User: The target is an acyl-CoA thioesterase from Halobacteriales: MDAEFRFDVEIPVRYRDLDTLGHVNNAVYATYLEQARAAYVDRVLGMDLEDGGMVLASLEIDFRRPVDAAVGSIRVECGAVSVGDSSFRMGYRVRDDDGDGDGDEPAATAESVQVAWDGASSRPLPAAWRESLRAFEPGLS
The starting minibinder is: SPRRLYRVRVHTPALPMSLAEEALVRARRLMRARGEDRATVPIPVDVPGRGIRLVPVAIEMTYQ

Predicted structure:
């Protein structure tokens, strides 16, 4: 199922992000996804990820084609796709083209699960987060 | 889409968001050295009031 994302962020590709072949190093994608997630959480939940209110439980990245240094920047589309008792799942699409709506295959797709965290253990997802996620993502149940 | 070169999957009890890249780098280095498609690496995490804890991070690569 193709997700339709309402949120995206443009991220510059740094020279240090590249492997010796001039492609974005695969591990660096985790950092791009984190940057997009931080921006989403700030916009939608009004919170700073560095406050430690959530932690990562899983991350899955499908690498579909390499990203060349010549692009200069990439765009990460993302949004919450499901909400659990103590967690929520986010989906991501990484694009390296600069054409909106040209709909070419993304360079990578991903999902992550974040768990609400009290500093020592998981906790139920705050009601305010639930409300904000559902308000931003009308398809959430 | 059936067009996927490979998948990386990360599972962990609780990893601070900022440490996922480091975990992937460490795990991939270990997997290459051993010729394996998976590894579990301990990632040190500073837990306020409890000091440094080692969080296990399991990483798996699959090819398509």
């Amino acid at each position: 199922m193709d997700a339709e994302f309402r949120f995206d962020v443009e991220i510059p590709v740094r020279y240090r992000d590249l492997d010796t072949l001039g492609h974005v190093n695969n591990a660096v994608y985790a950092t791009y996804l984190e940057q997009a997630r931080a921006a989403y959480v700030d916009r939608v939940l009004g919170m700073d990820l560095e406050d430690g209110g959530m932690v990562l439980a899983s991350l899955e990245i499908d690498f579909r084609r390499p990203v060349d240094a010549a692009v200069g920047s990439i765009r990460v589309e993302c949004g919450a796709v499901s909400v659990g008792d103590s967690s929520f799942r986010m989906g991501y699409r990484v694009r390296d083209d600069d054409g909106d709506g040209d709909g070419d295959e993304p360079a990578a797709t991903a999902e992550s699960v974040q768990v609400a965290w009290d500093g020592a253990s998981s906790r139920p997802l705050p009601a305010a987060w639930r409300e904000s996620l559902r308000a931003f993502e009308p398809g959430l149940s | 889409s059936p067009r996927r070169l490979y998948r990386v999957r990360v599972h962990t009890p609780a990893l601070p968001m900022s440490l996922a890249e480091e975990a992937l780098v460490r795990a991939r280095r270990l997997m290459r050295a051993r010729g394996e498609d998976r590894a579990t690496v301990p990632i040190p995490v500073d837990v306020p009031g409890r000091g440094i804890r080692l969080v296990p991070v399991a990483i798996e690569m699959t090819y398509q």

Model: All structures and outcomes here are computed predictions, plausible but untested by experiment.

User: Rate the binder substitution Y6W as positive, negative, or null for affinity.

Model: Strongly negative, the prediction says. Tyr6 hydrogen-bonds to target Asn26 and rests against Phe63. With tryptophan, no reliable complex emerges, perhaps because the larger ring fits poorly there.

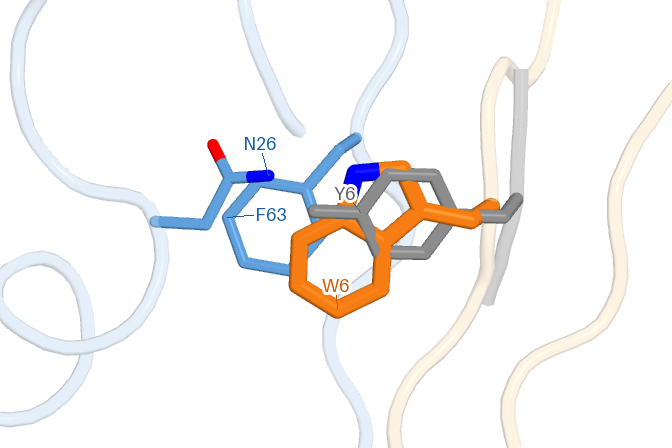
Y6W beside target Asn26 and Phe63, with the old side chain gray, the new one orange and target residues blue. These views use one predicted model apiece and draw its polar contacts as dashes; a bond that most other predictions lack is treated as absent in the text.

User: True or false: V8I+H11R weakens binding.

Model: False, predicted binding strengthens, and this becomes the running best. Ile8 keeps valine's contacts with target Ile61 and Phe63 and also reaches Asn26, although binder Leu15 eases off target Leu56. Position 11 only grazes the target either way, and neither substitution is tested alone.

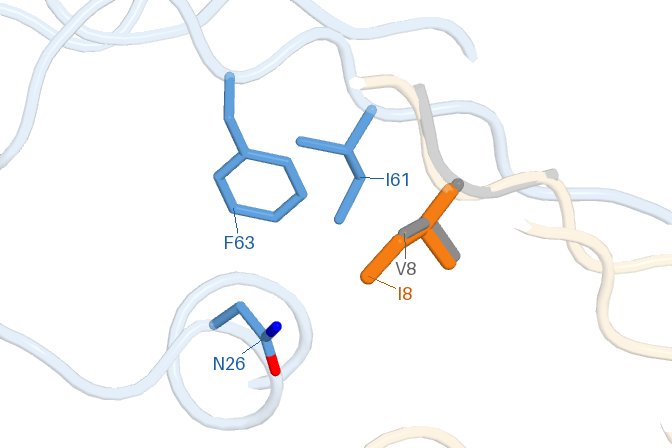
V8I with target Asn26, Ile61 and Phe63.

User: Relative to the running best, is R9K+R11P tighter or looser?

Model: Much looser, as modelled, with no convincing placement. Arg9 had a salt bridge to target Glu60, while Arg11 made little contact. Proline may distort the binder's strand, but lysine could share the blame.

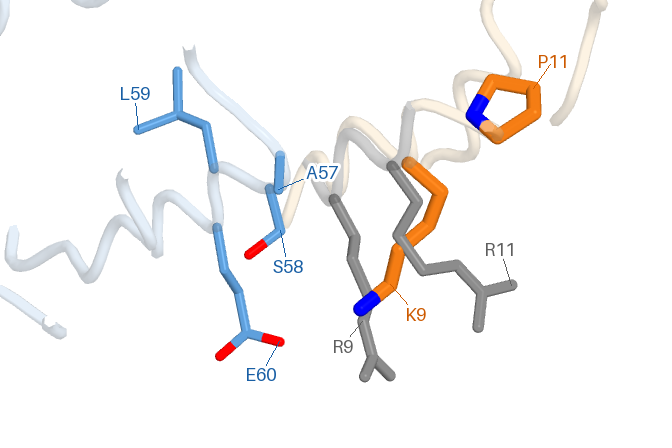
R9K+R11P laid onto the earlier pose, along target Ala57 to Glu60.

User: Give me a call on R7Y: keep, cut, or indifferent?

Model: Cut; predicted binding worsens sharply. Arg7 forms salt bridges with target Glu60 and Asp62. The tyrosine variant has no dependable pose, plausibly because a neutral ring cannot complement those acids.

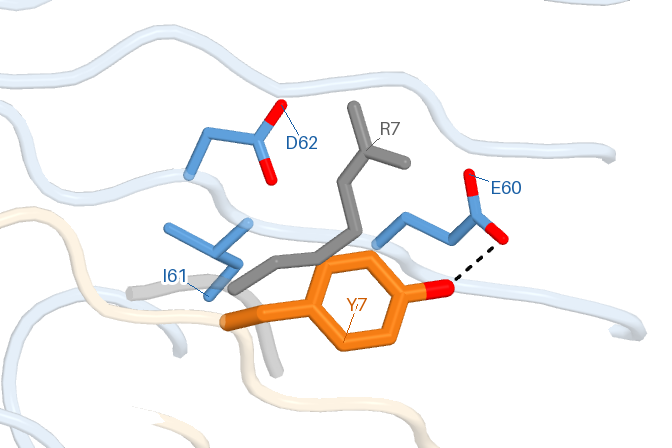
R7Y with target Glu60, Ile61 and Asp62.

User: Sort T12V into stronger binder, weaker binder, or no change.

Model: A far weaker binder, by prediction. Thr12 touches target Ala57 and shares a backbone hydrogen bond with it. Valine swaps a hydroxyl for a methyl and leaves the pose uncertain; the contacts don't explain so large an effect.

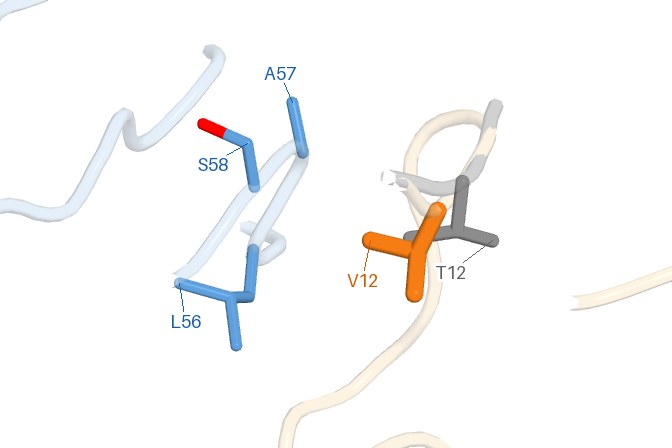
T12V with target Leu56, Ala57 and Ser58.

User: Is R28S positive, negative, or null for affinity?

Model: Very negative in the model. Arg28, on the binder's helix, only brushes target Asn26, and serine makes no lasting contact. So slight a contact leaves the drop unexplained.

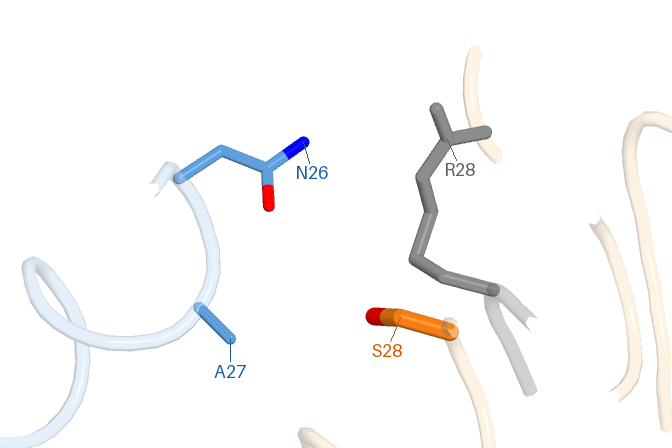
R28S with target Asn26 and Ala27.

User: True or false: R3Q makes a weaker binder.

Model: False; predicted binding barely shifts, and Arg3 stays. Its hydrogen bond to target Arg64, involving the backbone, gives way to a glancing touch, suggesting this loop contact matters little.

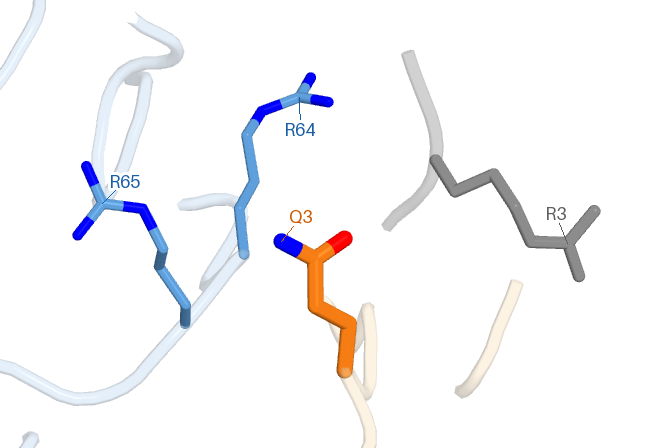
R3Q near target Arg64 and Arg65, with the old binder laid onto the new pose.

User: Is R7V tighter or looser than the running best?

Model: It is predicted to be far looser. Valine still lies against target Glu60 and Asp62 but cannot form salt bridges, which suggests charge matters here. Binder Arg3, Ile8 and Met17 also lose contacts with target Arg64, Asn26 and Glu34, respectively.

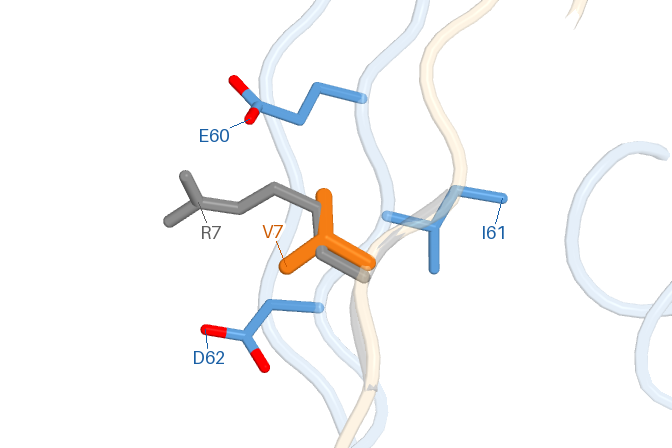
R7V with target Glu60, Ile61 and Asp62.

User: Keep, cut, or indifferent on T12A?

Model: Keep; computed binding improves, giving a new running best. Alanine gives up threonine's packing against target Ala57 but retains the backbone bond, and binder Leu15 again meets target Leu56. A smaller side chain may let the neighboring loop settle.

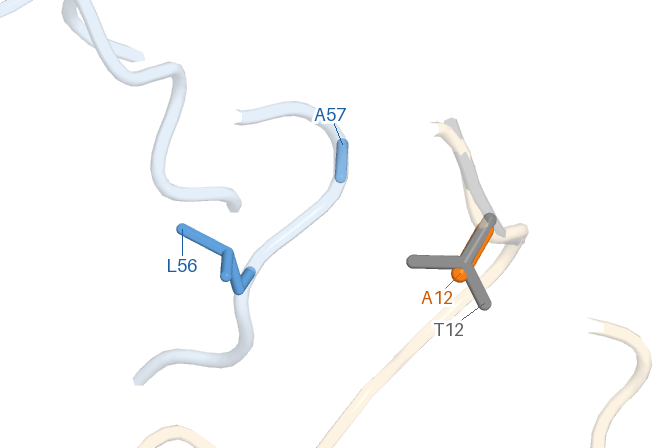
T12A with target Leu56 and Ala57.

User: Which bin for V10I: stronger, weaker, or no change?

Model: No real change is predicted, so Val10 stays. Both residues bond to the backbone of target Leu59 and nestle against that residue; the extra carbon apparently adds little.

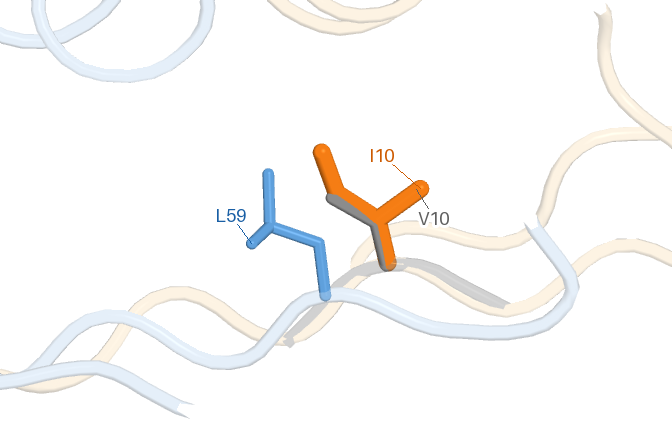
V10I with target Leu59.

User: Rate A12W+V25F: positive, negative, or null?

Model: Heavily negative, as computed, with no trustworthy pose. Ala12 had its backbone bond to target Ala57, while Val25 skimmed target Ala27. Tryptophan may crowd the paired strands, though this step cannot separate the substitutions.

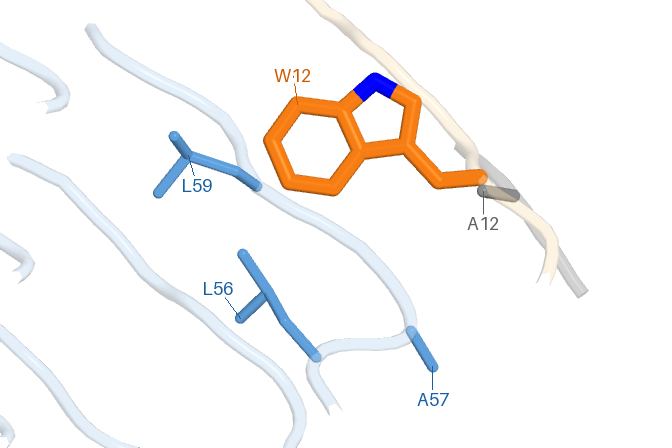
A12W with target Leu56, Ala57 and Leu59.

User: True or false: A12F+L15M weakens binding.

Model: True, predicted binding becomes much weaker. Phe12 spreads over target Leu56, Ala57 and Ser58, but Met15 loses leucine's backbone bond and packing with target Leu56. Binder Val10, Ala14 and Ser18 also shed contacts. The ring may displace its neighbors, though methionine could contribute.

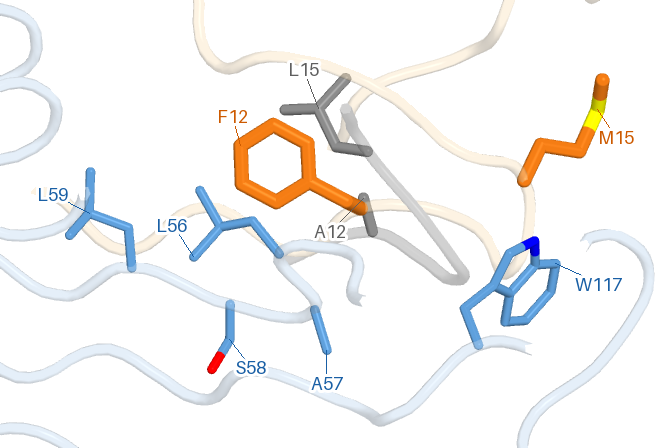
A12F+L15M with target Leu56 to Leu59 and Trp117.

User: Does R7K bind more tightly or more loosely than the running best?

Model: More loosely, in the prediction. Lysine preserves the salt bridges to target Glu60 and Asp62, which may be why it costs less than valine or tyrosine. Arginine's broader charged group probably spans the acids better.

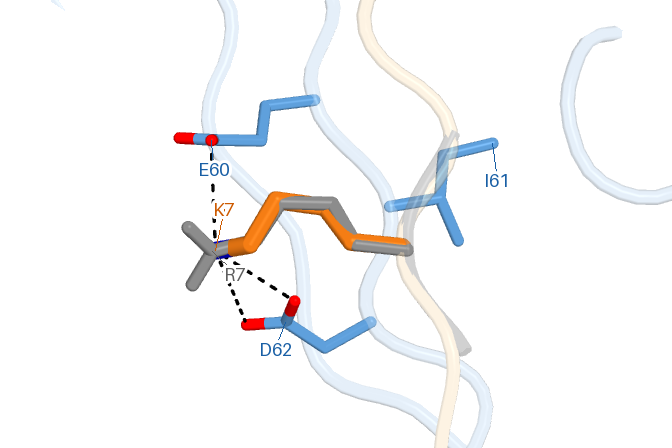
R7K with target Glu60, Ile61 and Asp62.

User: Your call on R4K+I8T: keep, cut, or indifferent?

Model: Cut; modelled binding falls steeply, and the pose is unresolved. Arg4 lay against target Asp62, and Ile8 against target Asn26 and Phe63. Polar threonine may suit that aromatic ring poorly, but its effect isn't isolated.

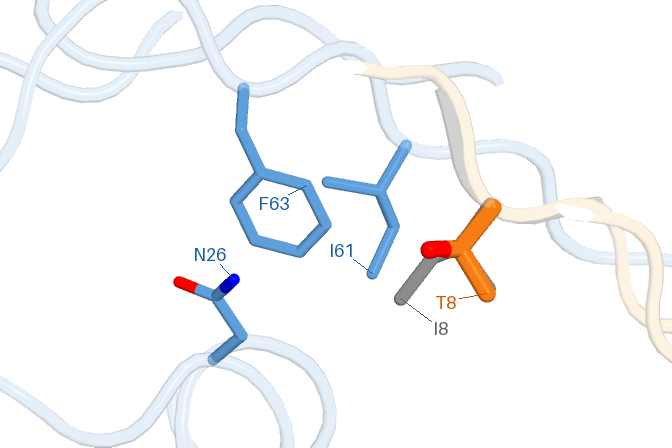
I8T with target Asn26, Ile61 and Phe63.

User: Sort A20I+E21M: stronger, weaker, or no change?

Model: Much weaker is the prediction, without a credible pose. Ala20 sat near target Ala30 and Leu56; Glu21 touched target Ala27 and Val28 and hydrogen-bonded to Thr31. Added bulk, removal of the carboxylate, or both could be responsible.

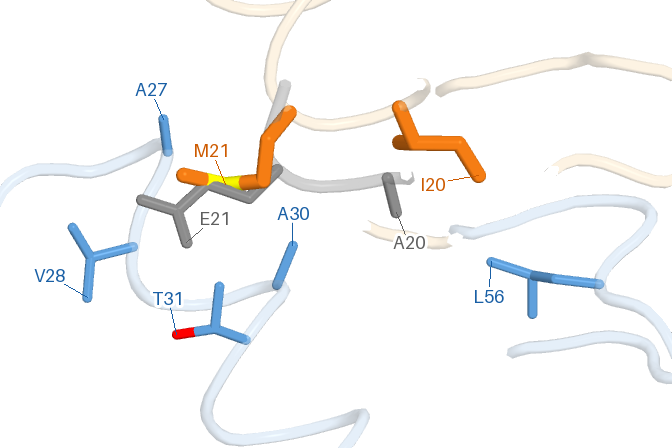
A20I+E21M with target Ala27, Val28, Ala30, Thr31 and Leu56.

User: Is A14G positive, negative, or null?

Model: Negative, by prediction. Alanine's methyl rests on target Val55 and Trp117, which glycine hardly reaches. Losing that hydrophobic contact, and perhaps loosening the loop, would explain it.

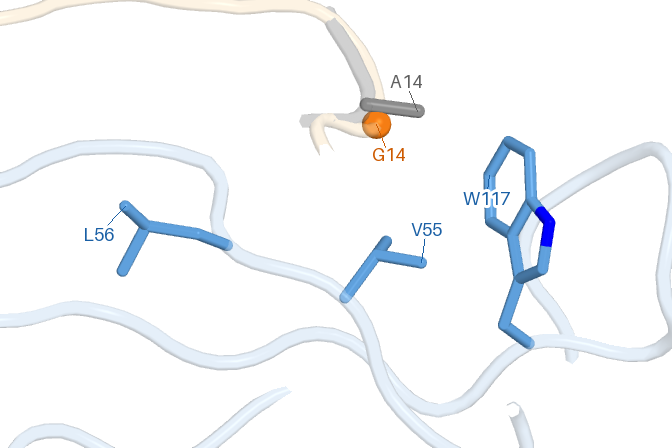
A14G with target Val55, Leu56 and Trp117.

User: True or false: L15F makes a weaker binder.

Model: True, far weaker as modelled. Phenylalanine keeps leucine's backbone bond and packing with target Leu56, so the contacts offer no explanation; the rigid ring may simply fit less well.

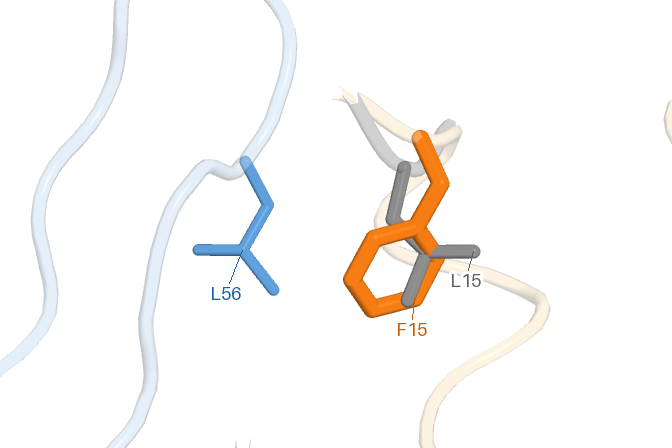
L15F with target Leu56.

User: Against the running best, is L24I tighter or looser?

Model: Tighter in the prediction, making it the running best. Both side chains sit against target Ala27, while binder Tyr6 regains packing with target Asn26 that had lapsed along the way. The different branching may subtly reseat the helix.

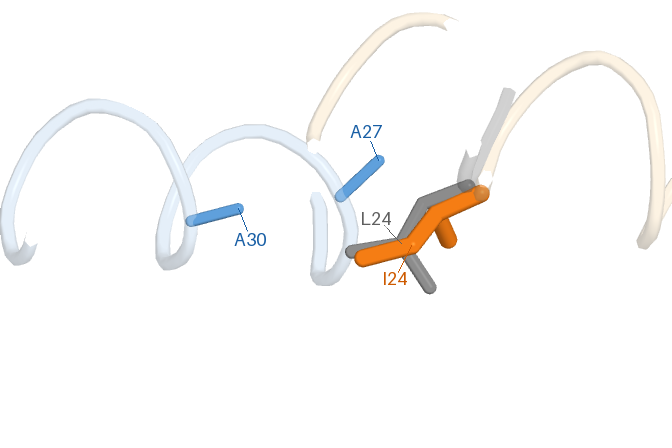
L24I with target Ala27 and Ala30.

User: Which design ranks highest overall?

Model: The one carrying V8I+H11R+T12A+L24I, with a confidently modelled interface and much better predicted binding than the start: SPRRLYRIRVRAPALPMSLAEEAIVRARRLMRARGEDRATVPIPVDVPGRGIRLVPVAIEMTYQ

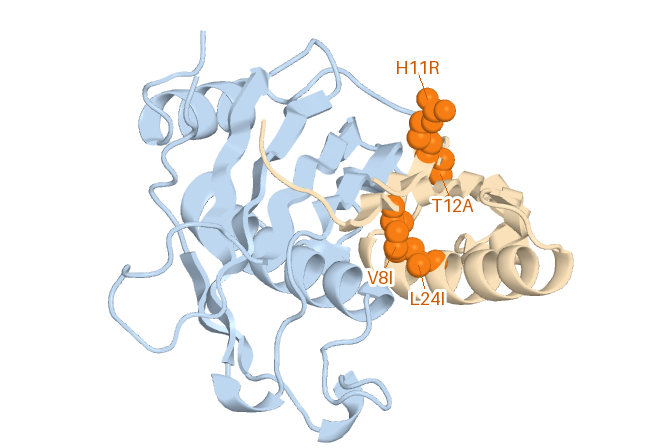
The whole final complex, target pale blue and binder pale orange, with side chains that differ from the start as orange spheres.

User: What does this target want from a binder?

Model: The predictions favor a strand that pairs, backbone to backbone, with target Ala57, Leu59, Ile61 and Phe63. Along that binder strand, they favor Tyr6 and hydrophobic Ile8 against target Asn26 and Phe63, valine or isoleucine at 10, and small alanine at 12. Target Glu60 and Asp62 call for positive charge, preferably arginine at binder position 7, with Arg9 alongside.

In the binder's loop, Ala14 and Leu15 cover target Val55, Trp117 and Leu56. From the binder's helix, Glu21 bonds to target Thr31, Ile24 meets target Ala27, and Arg28 now bonds to target Asn26. Binder Met17, never varied, lodges among target residues including Arg37, Met54 and Leu56.

The predictions argue against neutral residues at binder position 7, tryptophan at 6, valine at 12, glycine at 14, phenylalanine at 15 and serine at 28. Proline in the strand, aromatics at 12, threonine at 8 and replacing Glu21 also look unfavorable, though only on the evidence of paired substitutions.